The surface this binder covers is largely greasy: a stretch of β-strand and nearby loops, with exposed aromatic side chains and small alanines, edged by polar and charged residues. It belongs to a nuclease from Caulobacteraceae, shown here in a sequence that may be only one domain of the protein. The binder is a nanobody, a single antibody domain that reaches its target mostly through three loops, CDR1 to CDR3. The structures here are modelled, and the outcomes rest on predicted interface quality, not on measured affinity.

The target sequence: MVGALALMSFAGAAHAQSVCQGSAPSVGVEIHGPVLQVLDSERLCVALGATPDQWVEVRLAPEPLQKTSAYPANRGSLMAVAFAQNITCKIVGAEGGLPVATCKVDDQSVRALTRQPAAYTAGQAWR

The starting nanobody: QVQLQESGGGLVQAGGSLRLSCTYSGQTSGVFAVGWFRQAPGKERETVATIVLFVGIAQYADAVKGRFTISRDNAKDTVYLEMNSLKPEDTAVYYCASRRRTGAPKSEVNWGQGTQVTVSS

Backbone model:
Amino acid sequence: MVGALALMSFAGAAHAQSVCQGSAPSVGVEIHGPVLQVLDSERLCVALGATPDQWVEVRLAPEPLQKTSAYPANRGSLMAVAFAQNITCKIVGAEGGLPVATCKVDDQSVRALTRQPAAYTAGQAWR
Amino acid sequence: QVQLQESGGGLVQAGGSLRLSCTYSGQTSGVFAVGWFRQAPGKERETVATIVLFVGIAQYADAVKGRFTISRDNAKDTVYLEMNSLKPEDTAVYYCASRRRTGAPKSEVNWGQGTQVTVSS
């Protein structure tokens, strides 16, 4: 019976945190679409179409070493900047089976936006 | 424009539950996502939960995962926040907001007036 085990075995919740099922695009490809999900401080699920097999998970390309910012990137700041926005991402590599991308919202770097004070006040960043 | 109205706030004891409602109206064509946000006295407004309306994909702040559930009823243009296992730290004014996508580069964002949630110890 699946009663208690089904409740305890929500392992799908841990792995199903990403709703993206699409194949990784090739390096050099540019993808566009709304962000459906922000999984952590670096990963986004971008919808290229209407069904999960058209939703592509990307990892944001790392930035060069910088001194500690008063506004460190985290999942909340990335949600404030990118969630439900049209995003443009250029695939620049792959890491751990995920495409690695540089991404922009309204022609502004997502990484740069997440370091700004507005990303930490959701009312202002959700604009 | 989209108008949003929150309801369901109130006073509840720690460990208790509340259900907030957010009804949106007006130019609702293109409303893509709705979020619940909260602001405690002296703190910045923070995201609590968000939902993508056409597919029901929900996301939560770490502090509320496992305790709060966001859901939608698209037929009623309403989004809910079911809050369980409430803690005094959840005390805040709760706001809903909509993000409406248009053909323009920026989406339209509209805010409700807020509803007070007070969790007593």
């Amino acid at each position: 019976m699946v009663g208690a085990l089904a409740l305890m075995s929500f392992a799908g919740a841990a792995h199903a945190q990403s709703v993206c099922q699409g194949s990784a695009p090739s390096v050099g490809v540019e993808i566009h679409g709304p962000v459906l999900q922000v999984l952590d401080s670096e990963r986004l699920c971008v919808a290229l179409g209407a069904t999960p097999d058209q939703w592509v998970e990307v990892r944001l390309a790392p930035e060069p070493l910088q001194k500690t910012s008063a506004y460190p990137a985290n999942r909340g700041s990335l949600m404030a900047v990118a969630f439900a926005q049209n995003i443009t991402c250029k695939i620049v590599g792959a890491e751990g089976g995920l495409p690695v991308a540089t991404c922009k919202v309204d022609d502004q770097s997502v990484r740069a936006l997440t370091r700004q004070p507005a990303a930490y006040t959701a009312g202002q960043a959700w604009r | 424009q989209v108008q949003l109205q929150e309801s369901g706030g109130g006073l509840v004891q720690a460990g208790g539950s509340l259900r907030l409602s957010c009804t949106y109206s007006g130019q609702t064509s293109g409303v893509f996502a709705v979020g619940w946000f909260r602001q405690a006295p002296g703190k910045e407004r923070e995201t609590v939960a968000t939902i993508v309306l056409f597919v029901g994909i929900a996301q939560y702040a770490d502090a509320v995962k496992g305790r709060f559930t966001i859901s939608r009823d698209n037929a009623k243009d309403t989004v809910y926040l079911e809050m369980n296992s409430l803690k005094p730290e959840d005390t805040a004014v709760y706001y809903c907001a909509s993000r409406r996508r248009t053909g323009a580069p920026k989406s339209e964002v509209n805010w409700g007036q807020g509803t007070q949630v007070t969790v007593s110890s």

Residue numbers simply count along each chain. In the starting model, the binder's F32 (CDR1) and V52, V55 and I57 (CDR2) cover a greasy patch that includes the target's L36, W55 and F83. From CDR3, R99 lies against the target's Q85 and W126, R101 hydrogen-bonds to N86, and K106 sits by the oppositely charged D106. Each trial below alters the working design, which is the best one so far.

What happens if CDR1 gains bulk while CDR2 loses it? Trial 1 makes G35L and I57S together. G35 only grazes the target's W126, while I57 rests on V19, L36 and W55. Predicted binding is reduced, so the working design stays as it was. L35 now lies against W126, but S57 merely brushes L36. A small polar serine probably fills this greasy site poorly, though the pair can't be separated.

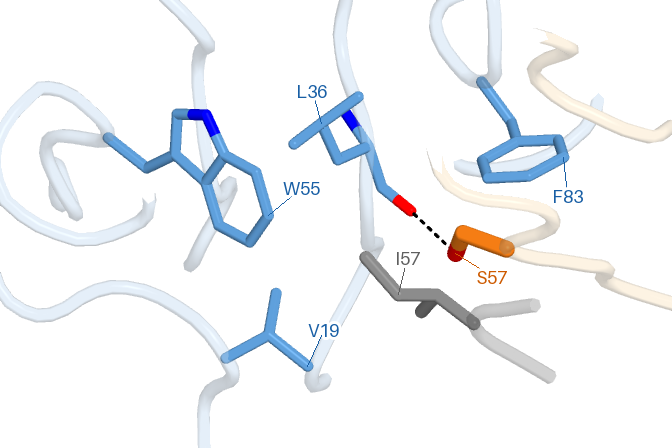
Trial 1, I57S: the old side chain is gray, the new one orange, and the target's V19, L36, W55 and F83 blue. These views use one predicted model apiece and draw its polar contacts as dashes; the description keeps to bonds found in a majority of the models.

Could an aromatic ring at 35 make up for a more polar residue at 52? Trial 2 combines G35Y with V52T. V52 touches the target's L36 and F83; G35 is still at the edge of W126. The modelled interface deteriorates, and the replacements are dropped. Y35 reaches F83 and W126, but T52 keeps only F83, the pose shifts, and the binder's F37, R99 and V109 all lose W126. The new ring may crowd its neighbors, but the joint change leaves that open.

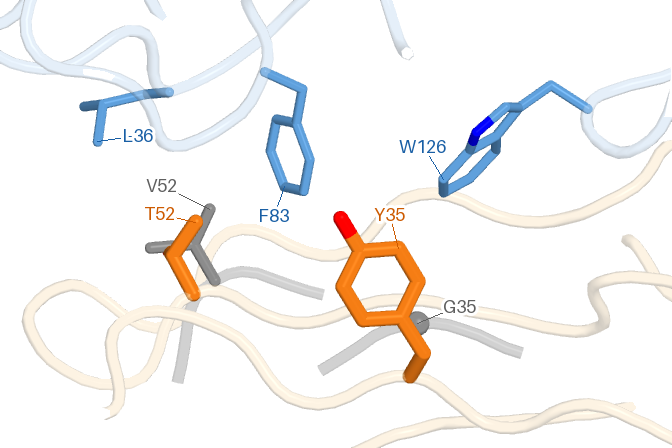
Trial 2, V52T and G35Y, with the target's L36, F83 and W126.

Does the charge at 99 matter? Trial 3 tests R99E, turning a positive side chain negative where R99 lies against the target's Q85 and W126. It is predicted to be very harmful, and the working design keeps its arginine. The model no longer settles on a dependable placement, so there are no new contacts to read. Reversing the charge is a likely cause.

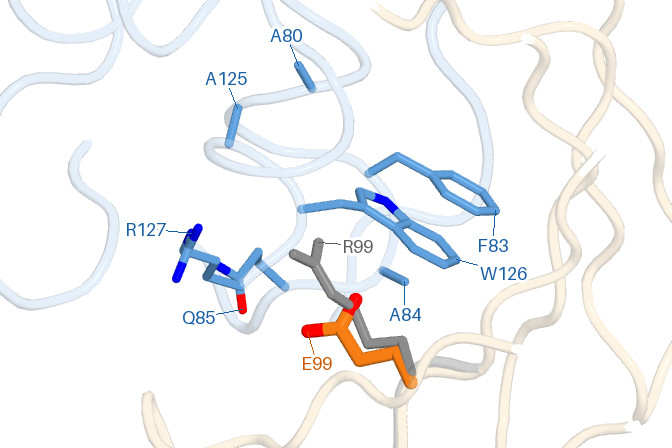
Trial 3, R99E laid onto the earlier design's pose, with target residues including F83, Q85, W126 and R127.

If the charge is removed instead of reversed, is the result different? Trial 4 makes R99L, replacing the same arginine with a greasy side chain. Computed binding goes down, though less steeply than with glutamate, and R99 stays. L99 still covers W126 and adds A84, but gives up Q85. Leucine offers neither charge nor hydrogen bonds, which may be what the site misses.

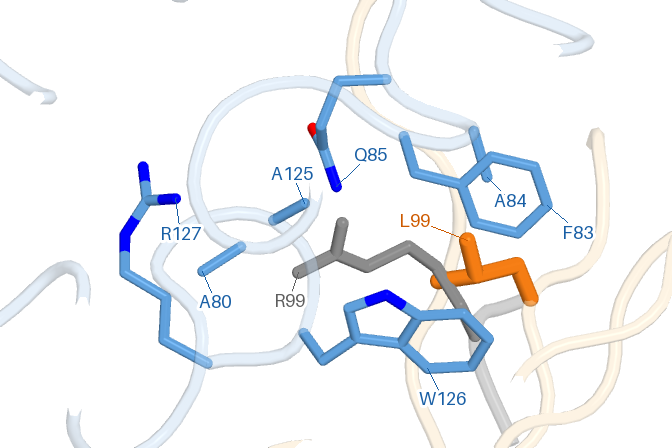
Trial 4, R99L, with target residues including A84, Q85 and W126.

Can a larger residue at 52 cover for a smaller one at 57? In trial 5, V52L comes with I57A. V52 touches L36 and F83, and I57 spans V19, L36 and W55. The modelled interface deteriorates badly, and neither replacement is kept. L52 does add A84, but A57 scarcely meets L36 and F83, and the binder's F32 lets go of P34 as the pose shifts. Alanine is probably too small to fill isoleucine's place, although L52 may share the blame.

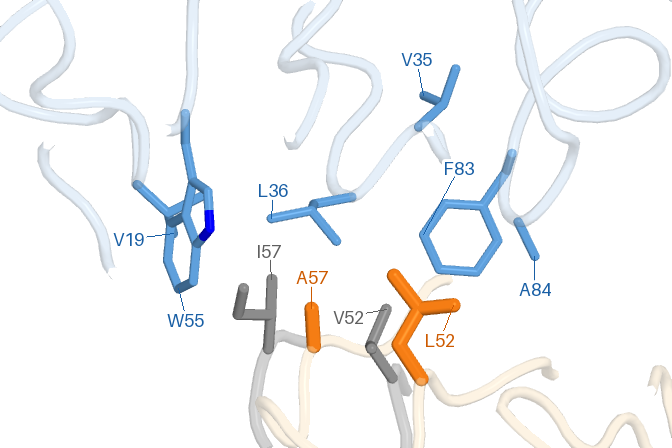
Trial 5, V52L and I57A, with target residues including V19, L36, W55, F83 and A84.

What about a residue that hardly takes part? Trial 6 makes I51Y in CDR2, where I51 only skims the target's F83. Predicted binding is reduced, and I51 is retained. Y51 skims F83 just as lightly, yet the whole pose moves. The listed contacts don't explain the loss.

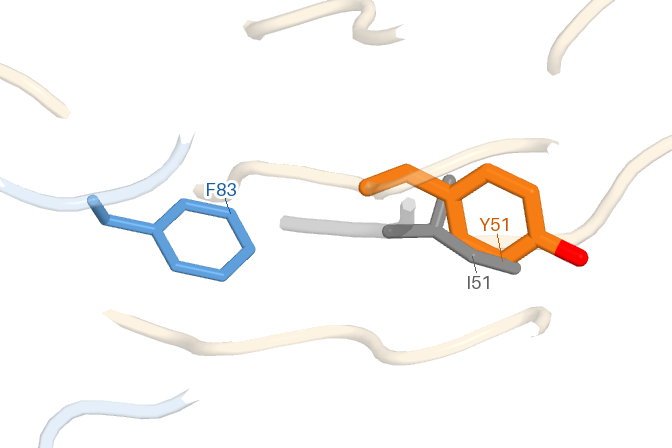
Trial 6, I51Y, beside the target's F83.

Would proline do at 52? Trial 7 makes V52P alone, at the valine that touches L36 and F83. It is predicted to be strongly harmful, so valine remains. No reliable placement emerges, which leaves no contacts to compare. Proline's rigid ring restricts the backbone and may not suit this loop.

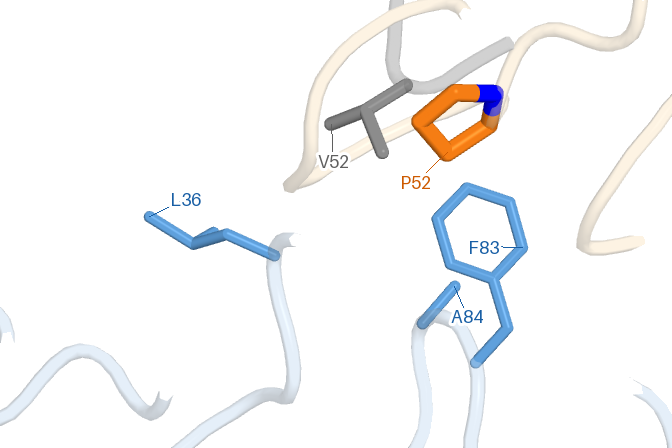
Trial 7, V52P, with the target's L36, F83 and A84.

Can a big aromatic side chain do more than valine at 55? Trial 8 pairs V55W with G35L. V55 touches only the target's W55, and G35 grazes W126. The modelled interface improves, and both replacements enter the working design. The binder's W55 now covers the target's L36, A50 and W55, and its side chain hydrogen-bonds to the backbone of A50. L35 gains W126, while V109 loses it in a shifted pose. The broad aromatic surface is a plausible source of the gain, but this trial alone can't assign the credit.

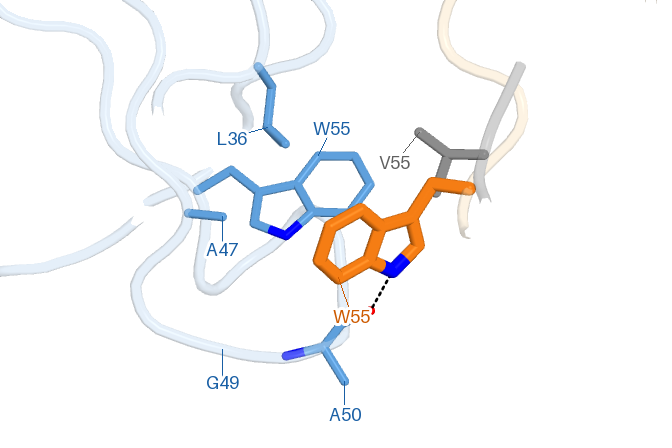
Trial 8, V55W, with the target's L36, A47, G49, A50 and W55.

Do small polar side chains suffice at 57 and 99? Trial 9 makes I57T and R99S. In the new working design, I57 touches V19, L36, Q37 and W55, while R99 lies on A84 and its side chain hydrogen-bonds to the backbones of M79, A80 and F83. Computed binding falls sharply, and both replacements are set aside. The model finds no trustworthy placement. Both new side chains are smaller, and serine also loses the positive charge, but their effects can't be separated.

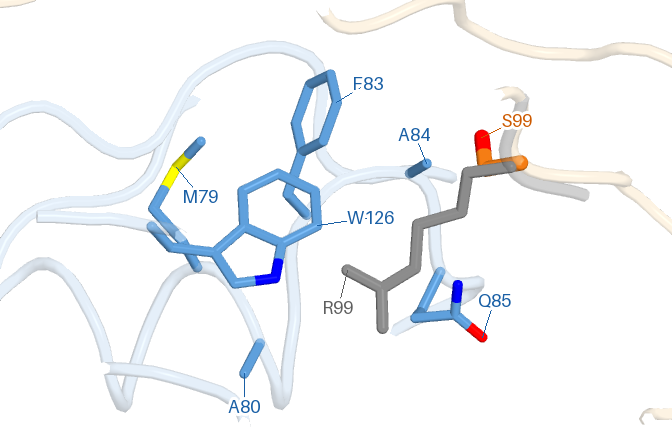
Trial 9, R99S laid onto the earlier design's pose, with target residues including M79, A80, F83 and A84.

Is the leucine at 35 earning its place? Trial 10 makes L35G, restoring the original glycine while keeping the binder's W55. L35 lies against the target's W126. The replacement is predicted to be helpful, and it is carried forward. G35 barely meets W126, yet after a shift in pose F37 touches A122, E44 regains T121, and the backbones of R45 and A122 hydrogen-bond. The smaller residue perhaps lets the neighboring framework sit better.

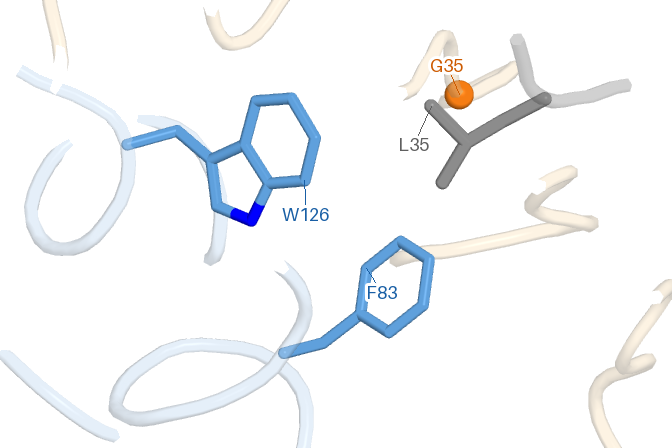
Trial 10, L35G, with the target's F83 and W126.

Would a smaller greasy residue serve as well as tryptophan at 55? Trial 11 makes W55I together with V52L. The binder's W55 covers L36, A50 and the target's W55 and hydrogen-bonds to A50's backbone; V52 touches L36 and F83. Predicted binding is greatly reduced, and the working design is unchanged. L52 keeps both its contacts, but I55 loses A50, and F32 loses P34, L36 and A84. Isoleucine is smaller and its side chain can't hydrogen-bond, a likely part of the cost.

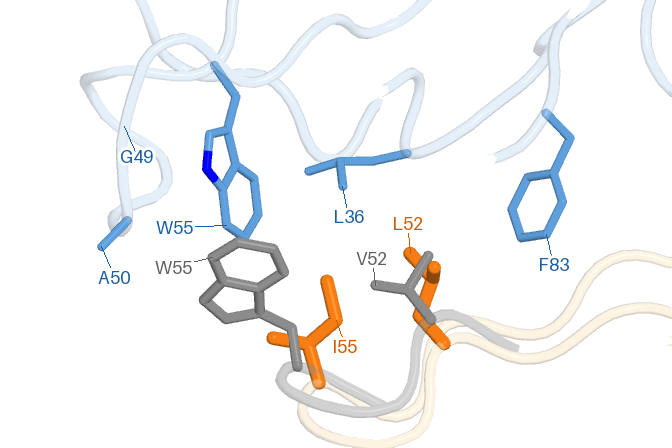
Trial 11, W55I and V52L, with the target's L36, G49, A50, W55 and F83.

If 57 stays greasy, can its shape change? Trial 12 makes I57M alone, where I57 touches V19, L36 and W55. The modelled interface deteriorates, and isoleucine stays. M57 keeps V19 and L36 but loses W55. Nearby, F32 drops P34 and L36 and A33 drops F83, despite new contacts from T50, V52 and the binder's W55. Methionine's longer, unbranched side chain seems a poorer fit.

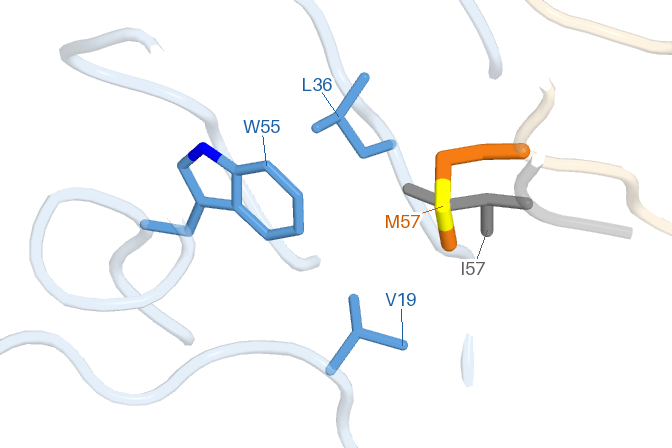
Trial 12, I57M, with the target's V19, L36 and W55.

Does a larger ring help at 32 while 109 is trimmed? Trial 13 makes F32W and V109A. F32 rests on P34, L36 and A84, and V109 on W126 and R127. Computed binding goes down by a wide margin, and both are rejected. W32 loses L36, and A109 only grazes W126. E44 gains a salt bridge with R127, which doesn't rescue the design. Lost greasy contact at both sites may contribute, in shares unknown.

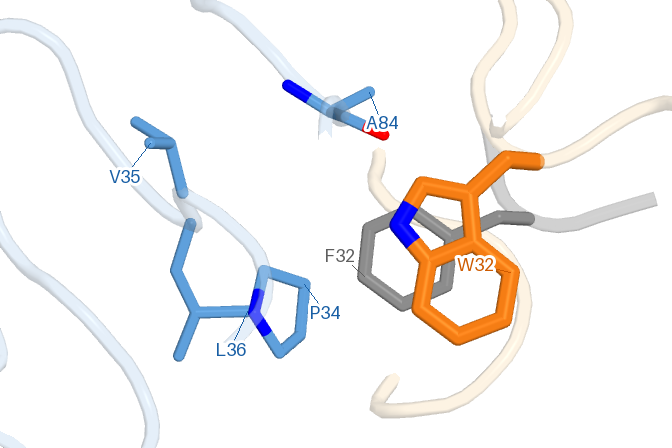
Trial 13, F32W, with the target's P34, V35, L36 and A84.

Is proline needed at 105? Trial 14 makes P105H in CDR3, where P105 touches the target's D106. This is predicted to be harmful, so proline stays. H105 only grazes N86 and D106; R99 loses its hydrogen bonds to the backbones of A80 and A125, and R101 no longer touches P34. The replacement probably disturbs the rest of the loop.

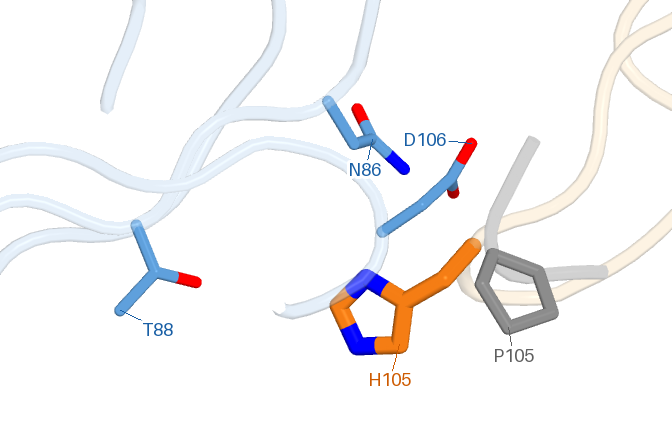
Trial 14, P105H, with the target's N86, T88 and D106.

Finally, can a charged residue occupy 32? Trial 15 makes F32D alone, at the ring that covers P34, L36 and A84. The modelled interface deteriorates severely, and phenylalanine is retained. D32 has no steady contact with the target, the pose shifts, and A33 loses F83. A small, negative side chain is a poor match for a greasy patch.

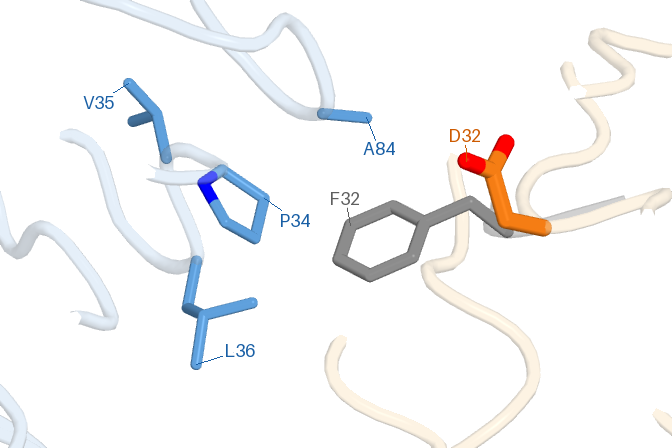
Trial 15, F32D, with the target's P34, V35, L36 and A84.

The best design is therefore the one left by trial 10. It differs from the start by a single replacement, V55W, and its predicted interface is far better than the starting one.

The final nanobody: QVQLQESGGGLVQAGGSLRLSCTYSGQTSGVFAVGWFRQAPGKERETVATIVLFWGIAQYADAVKGRFTISRDNAKDTVYLEMNSLKPEDTAVYYCASRRRTGAPKSEVNWGQGTQVTVSS

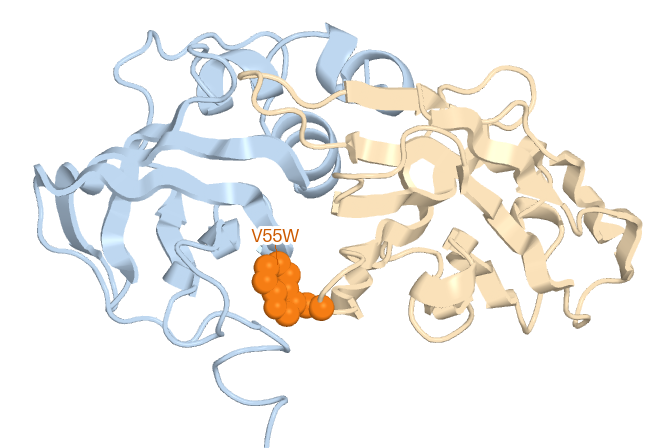
The whole final complex, with the target pale blue, the binder pale orange and the side chain that differs from the start shown as orange spheres.

What does this target want from a binder? The predictions favor a greasy, well-filled center. Position 55 gives the clearest lesson: tryptophan is preferred to valine, since that one difference separates the final design from the first. Isoleucine also looks inferior there, though it was tried only alongside V52L. At 32, phenylalanine is favored and a negative charge is best avoided; tryptophan remains uncertain because V109A came with it. At 57, isoleucine is preferred to methionine, and the small or polar choices fared badly only in company. At 52, valine is the safe choice and proline one to avoid, while threonine and leucine were never tested alone.

Toward the target's A80, Q85 and W126, the predictions favor arginine at 99, with its charge and hydrogen bonds, over glutamate or leucine. Position 35 seems to want glycine: taking leucine away helped, even though leucine touched more of W126. Keeping I51 and P105 is also favored. R101 and K106, near the target's N86 and D106, look well matched but were never varied. The broader caution is that an added contact is not automatically a gain; the whole predicted pose has to hold together.